# Editing a minibinder against a PIG-L family protein

The target was a PIG-L deacetylase family protein from Verrucomicrobium.

Target sequence: MNTCTSALLTAQLLKRAEPVLSVSQVPVVVVAPHEDDETFGCGGLIALKRQLGVPVTVVFVSDGGGGYQEGTTAPPDIVAVREKEALEATGVLGVPVEHVQFLHYPDTRLGKLDEVDRRRLVSTLTECFNQHAQLEVYVTHQRDLHPDHEATCRAVMEAVSRSSSQVRLFEYPIWIRWMGKFHRNLQWSDFPGLIKVSIAPVHATKLRAIQAYTSQIGMLGRAHLRCYEQVWEIFVERPRPHQP

Starting minibinder, 66 residues: MTAEEYAQKMIEILKILVKKHSIDLLDYDEFLLSFEDEDGDPVTDDDDKELVRKIYDAFVEIYESR

The site comprised the target's N-terminal tail (Met1 to Cys4), the following helix (Thr5 to Arg16), a patch formed by Phe182, His183 and Trp188, and a helix bearing Arg222, Ala223 and Arg226. All structures were computed rather than measured, so every binding effect is a prediction. Each step edited the binder's baseline, meaning the best design so far.

## Step 1: Tyrosine in place of Leu25, leucine in place of Glu38

Both loop residues were peripheral: Leu25 grazed target Lys15, and Glu38 grazed target Asn2. With these edits, the design was predicted to be a far poorer binder than the baseline. Tyr25 still only brushed Lys15, and Leu38 brushed target Met1 and Asn2. The contacts did not explain the loss.

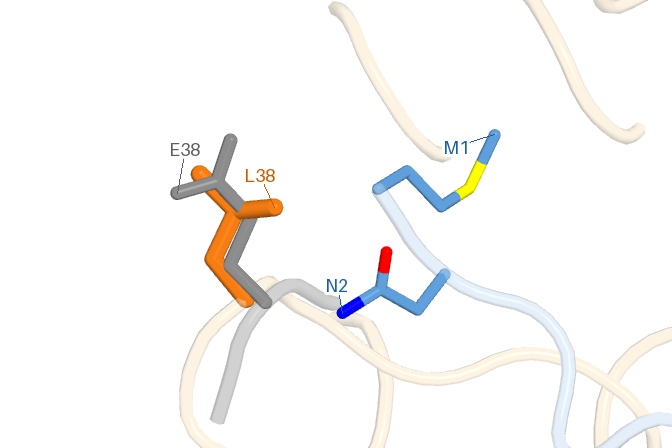
Leucine in place of Glu38 near target Met1 and Asn2, with the old side chain gray, the new one orange and target residues blue. These views use one predicted model apiece and draw its polar contacts as dashes; only those that persist from model to model count as bonds in the text.

## Step 2: Asparagine in place of His21, valine in place of Leu26

His21, in helix 1, lay against target Phe182 and His183, hydrogen-bonding to the Phe182 backbone and, through its own backbone, to target Trp188. Loop residue Leu26 touched target Ala11. Predicted affinity fell sharply, and the edits were dropped. The complex could not be modeled reliably. Shorter side chains may have left gaps, but neither edit was isolated.

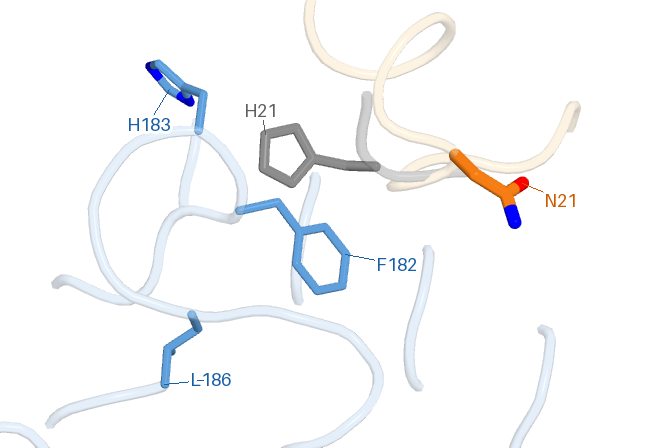
Asparagine in place of His21, overlaid on the earlier pose, with target Phe182, His183 and Leu186.

## Step 3: Leucine in place of Phe35

Phe35, in a loop, rested against target Met1 and Thr3. With leucine there, the binder was expected to underperform the baseline. Leu35 held no stable contact, and binder Met10 and Ser34 lost target Thr3 and Ala7 respectively, although binder Asp41 gained a salt bridge to target Arg222. Leucine probably lacked the ring's reach toward the tail.

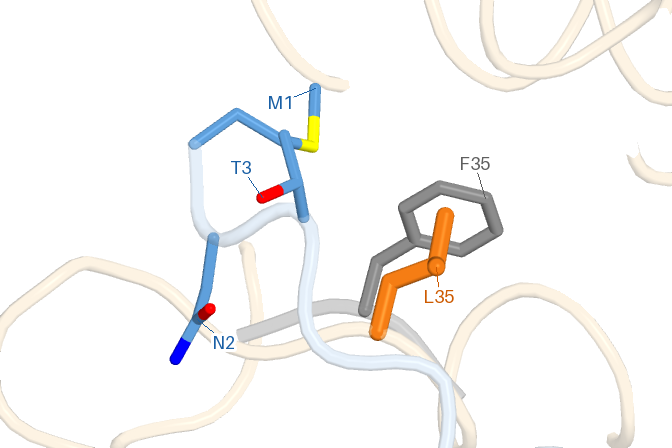
Leucine in place of Phe35, with target Met1, Asn2 and Thr3.

## Step 4: Leucine in place of Ile13, valine in place of Glu36

Ile13, in helix 1, touched target Thr5, while loop residue Glu36 shared a backbone hydrogen bond with target Asn2. The edits gave a better predicted binder, which became the baseline. Leu13 met target His183, and Val36 only skimmed Asn2. Binder Asp39 reached target Arg222, while binder Gly40 lost its backbone bond to target Arg226. Leucine against the histidine ring may have helped, but the credit could not be divided.

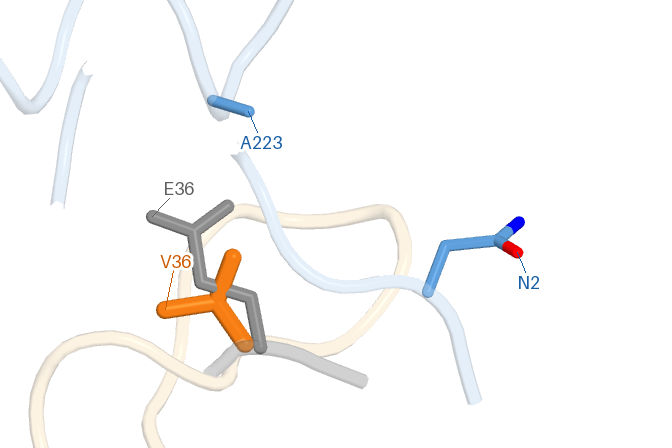
Valine in place of Glu36, with target Asn2 and Ala223.

## Step 5: Glutamate in place of Leu26

In the new baseline, Leu26 sat against target Ala11 and Lys15. Predicted affinity dropped steeply, so leucine stayed. No dependable pose emerged. Although glutamate can pair with lysine, this spot probably needed a nonpolar group to cover the alanine and the lysine's hydrocarbon stem.

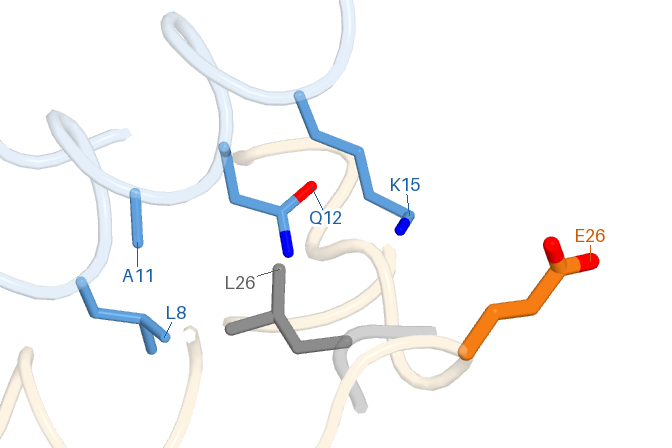
Glutamate in place of Leu26, overlaid on the earlier pose, with target Leu8, Ala11, Gln12 and Lys15.

## Step 6: Asparagine in place of Phe35, glutamine in place of Val36

Phe35 contacted target Thr3, and Val36 lightly touched target Asn2. Carrying both polar replacements, the binder was expected to fall far short of the baseline. Its placement was uncertain. Losing the ring plausibly contributed, as in step 3, though glutamine's share was unknown.

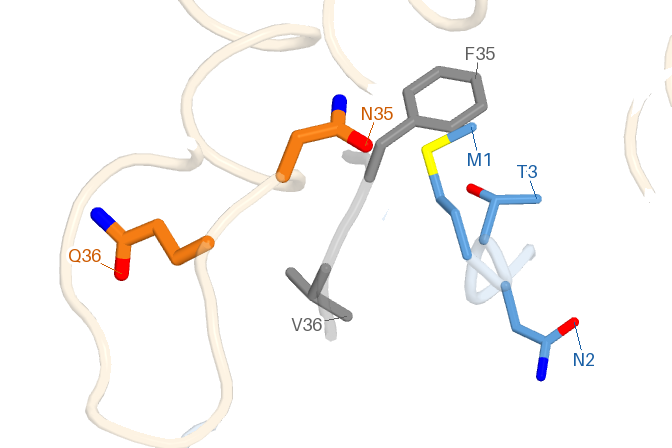
Asparagine in place of Phe35 and glutamine in place of Val36, overlaid on the earlier pose, with target Met1, Asn2 and Thr3.

## Step 7: Leucine in place of Asp48

Asp48, in helix 3, lay beside target Met1. Leucine left predicted binding about level with the baseline and was not kept. Leu48 also touched Met1, and binder Val36 gained a backbone bond to target Asn2. This contact with methionine apparently tolerated either a charged or a nonpolar side chain.

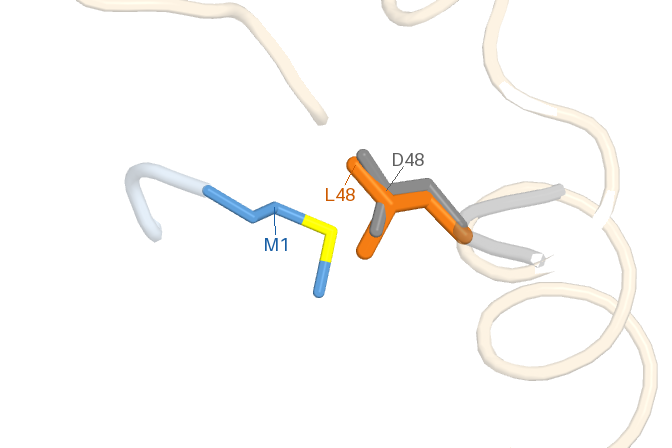
Leucine in place of Asp48, with target Met1.

## Step 8: Threonine in place of both Met10 and Val36

Met10, in helix 1, had no consistent target contact, and Val36 grazed target Asn2. Predicted affinity stayed about the same, and the baseline stood. Thr10 brushed target Thr3, and Thr36 formed the backbone bond to Asn2. Binder Gly40 regained target Arg226, while binder Asp39 lost target Arg222. These shifts may have canceled out or mattered little.

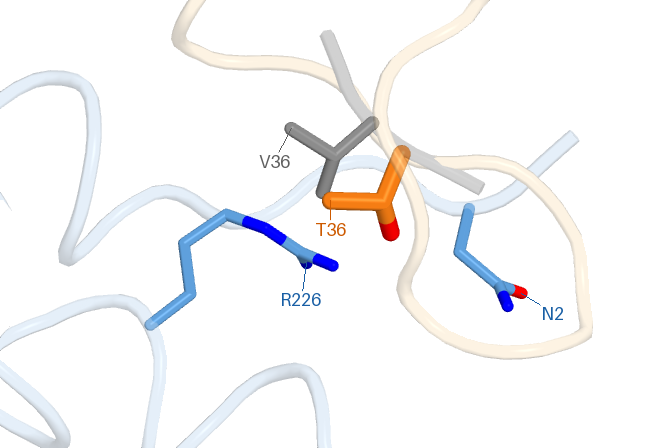
Threonine in place of Val36, with target Asn2 and Arg226.

## Step 9: Alanine in place of Leu26

Leu26 spanned target Ala11 and Lys15. With alanine there, the binder was expected to trail the baseline by a wide margin. It could not be positioned with confidence. Since alanine added no charge, this result and step 5 together suggested that leucine's nonpolar bulk mattered, whether for covering the target helix or for shaping the binder's loop.

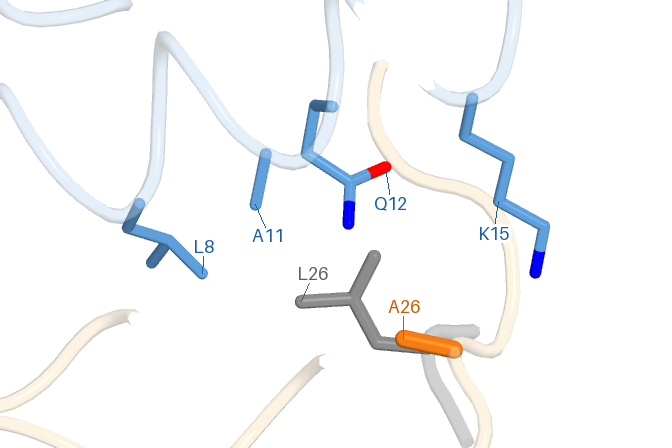
Alanine in place of Leu26, with target Leu8, Ala11, Gln12 and Lys15.

## Step 10: Phenylalanine in place of Ile23, tyrosine in place of Glu38

Loop residue Ile23 nestled against target Gln12 and Phe182, and Glu38 skimmed target Ala223. The pair made a poorer predicted binder than the baseline. Phe23 added target Leu8 and Tyr38 reached target Met1. Binder Gly40 regained target Arg226, but binder Ser22 lost its backbone bond to target Trp188, and binder Asp39 left target Arg222. The ring at 23 may have displaced its neighbor, though neither edit was tested alone.

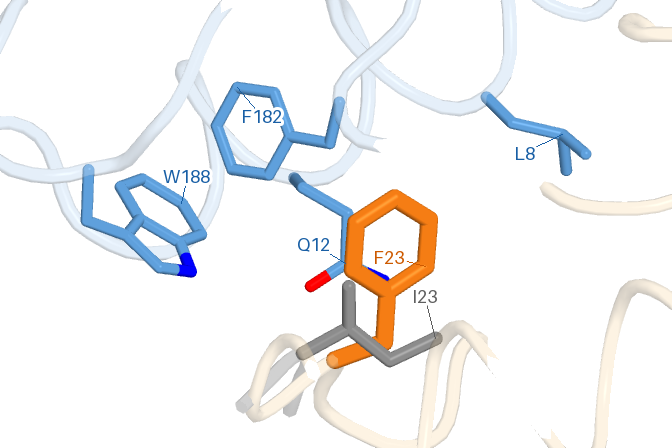
Phenylalanine in place of Ile23, with target Leu8, Gln12, Phe182 and Trp188.

## Step 11: Phenylalanine in place of Leu17

Leu17, in helix 1, made glancing contact with target Leu8, Phe182 and His183. Predicted affinity went down, and the edit was set aside. Phe17 pressed more closely on those residues, but binder His21 lost its hydrogen bond to the Phe182 backbone, and binder Asp39 lost target Arg222. The extra bulk seemingly cost more in polar geometry than it returned in packing.

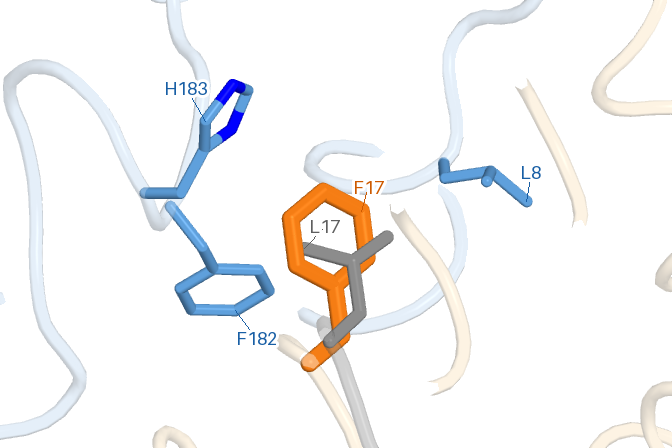
Phenylalanine in place of Leu17, with target Leu8, Phe182 and His183.

## Step 12: Lysine in place of Leu26, leucine in place of Glu30

Leu26 touched target Ala11 and Lys15, and Glu30, in helix 2, formed a salt bridge with that lysine. With both edits, the binder was expected to do far worse than the baseline. No trustworthy arrangement was found. Adding a positive charge near Lys15 while removing its acidic partner probably compounded the loss of Leu26.

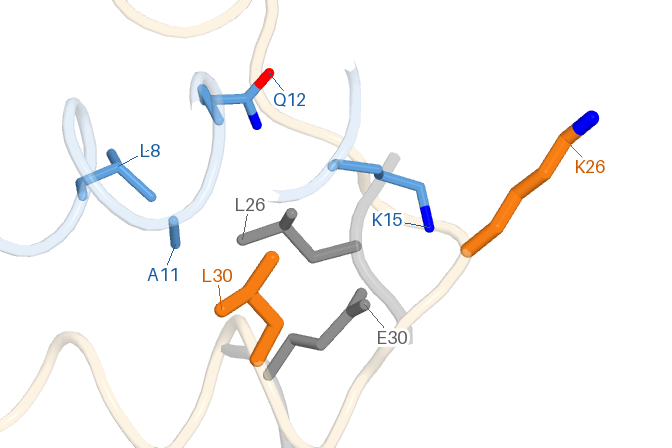
Lysine in place of Leu26 and leucine in place of Glu30, overlaid on the earlier pose, with target Leu8, Ala11, Gln12 and Lys15.

## Step 13: Valine in place of Ser34

Ser34, in helix 2, touched target Ala7. Valine made a stronger predicted binder and was carried into the baseline. Val34 contacted target Leu8 as well as Ala7, and binder Val36 gained the backbone bond to target Asn2. A small, branched hydrocarbon probably suited this nonpolar face of the target helix better than a hydroxyl did.

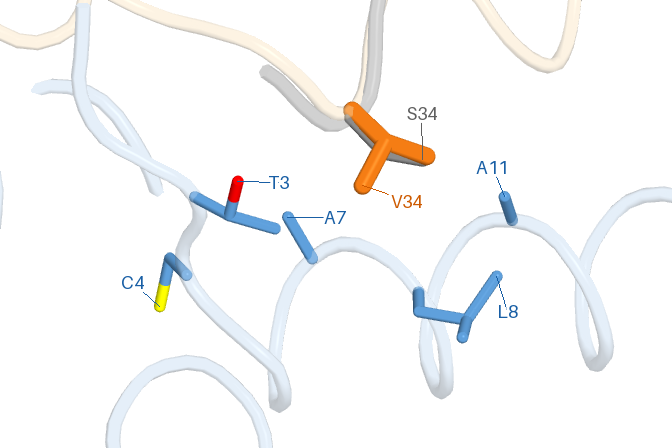
Valine in place of Ser34, with target Thr3, Cys4, Ala7, Leu8 and Ala11.

## Step 14: Isoleucine in place of Met10, phenylalanine in place of Leu25

Met10 now rested on target Thr3, while Leu25 grazed target Lys15. Predicted affinity fell a long way, and neither edit was kept. Ile10 made no lasting contact, Phe25 remained peripheral, and binder His21 lost both its bond to target Phe182 and its contact with target His183. Helix 1 may have shifted. Alternatively, an aromatic residue at 25 may have disturbed the loop, which would also fit step 1.

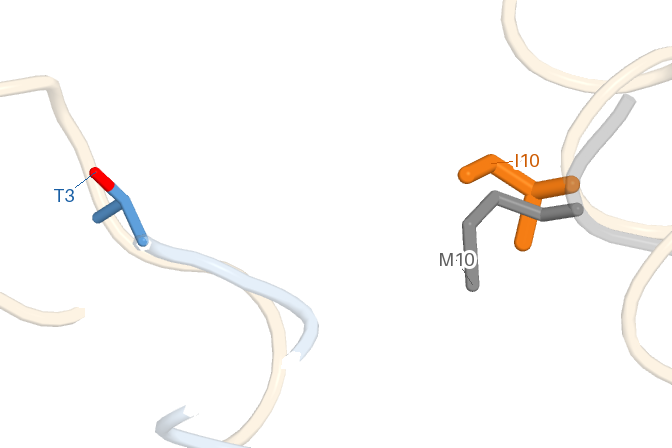
Isoleucine in place of Met10, with target Thr3.

## Step 15: Glutamine in place of His21, valine in place of Ile23

His21 engaged target Phe182, His183 and Trp188, and Ile23 touched target Gln12 and Phe182. With these edits, the binder was expected to lag far behind the baseline. Gln21 only brushed target Arg16 and Trp188, and Val23 kept only Gln12. Binder Ser22 met Phe182 but lost its bond to Arg16, while binder Gly40 gained target Arg226 and binder Asp39 lost target Arg222. The looser hold on the aromatic patch was the likely cause.

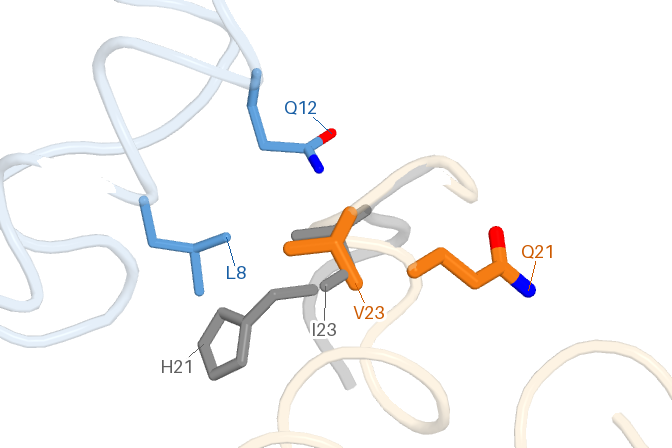
Glutamine in place of His21 and valine in place of Ile23, with the old binder overlaid on the new pose beside target Leu8 and Gln12.

## Step 16: Proline in place of both Ile23 and Asp24

Ile23 lay against target Gln12 and Phe182. Its loop neighbor Asp24 made a backbone hydrogen bond to Gln12 and a salt bridge with target Arg16. The prolines gave a much poorer predicted binder than the baseline. The binding geometry was unresolved. Proline restricts the backbone and lacks an amide hydrogen, so the pair probably distorted the loop besides removing its charge at 24.

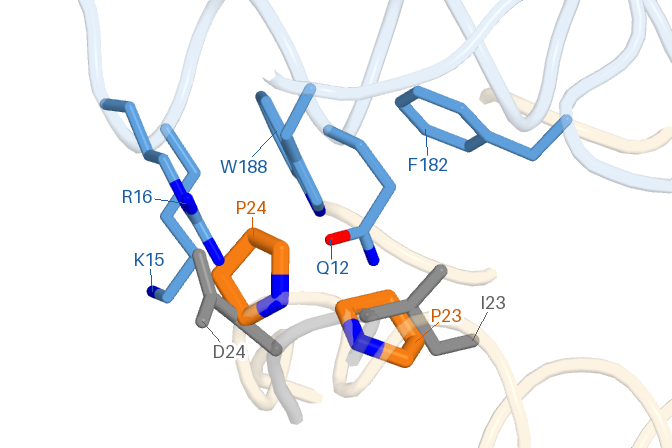
Proline in place of Ile23 and Asp24, overlaid on the earlier pose, with target Gln12, Lys15, Arg16, Phe182 and Trp188.

## The resulting design

The best design came from step 13. It carried leucine in place of Ile13, valine in place of Ser34 and valine in place of Glu36. It was predicted to bind better than the start, with a confidently modeled interface.

Final sequence: MTAEEYAQKMIELLKILVKKHSIDLLDYDEFLLVFVDEDGDPVTDDDDKELVRKIYDAFVEIYESR

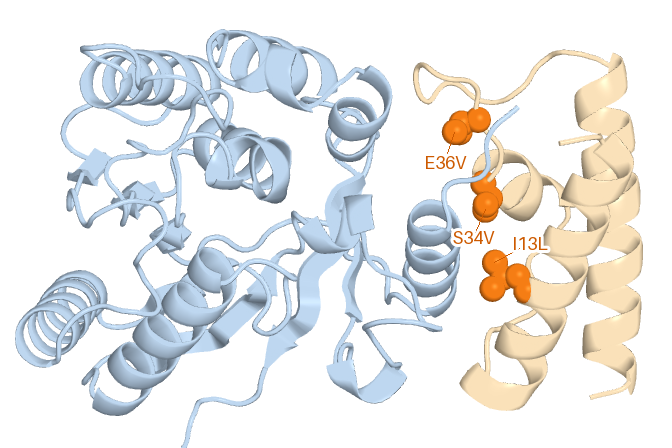
The final complex, with the target pale blue, the binder pale orange and side chains that differ from the start as orange spheres.

## What this target wants from a binder

Along the target's first helix, the predictions favored nonpolar side chains: leucine at binder position 26 against Ala11 and Lys15, and valine at 34 against Ala7 and Leu8. At the target's Phe182 and His183, they favored a hydrogen-bonding His21 surrounded by aliphatic Leu17 and Ile23. Leu13 joined that patch, though it was tested only together with Val36. At the target's tail, they favored an aromatic Phe35, while positions 36 and 48 appeared more tolerant. Binder Asp24, Glu30, Asp39 and Asp41 paired with target Arg16, Lys15, Arg222 and Arg226 respectively, but no step isolated their value.

The predictions disfavored shrinking or charging Leu26, removing the Phe35 ring and putting a ring at 17. Paired edits also cautioned against replacing His21, resizing Ile23, placing aromatics at 25 and putting prolines at 23 and 24. Added contact did not improve predicted binding where it came at the cost of hydrogen bonds to target Phe182 or Trp188.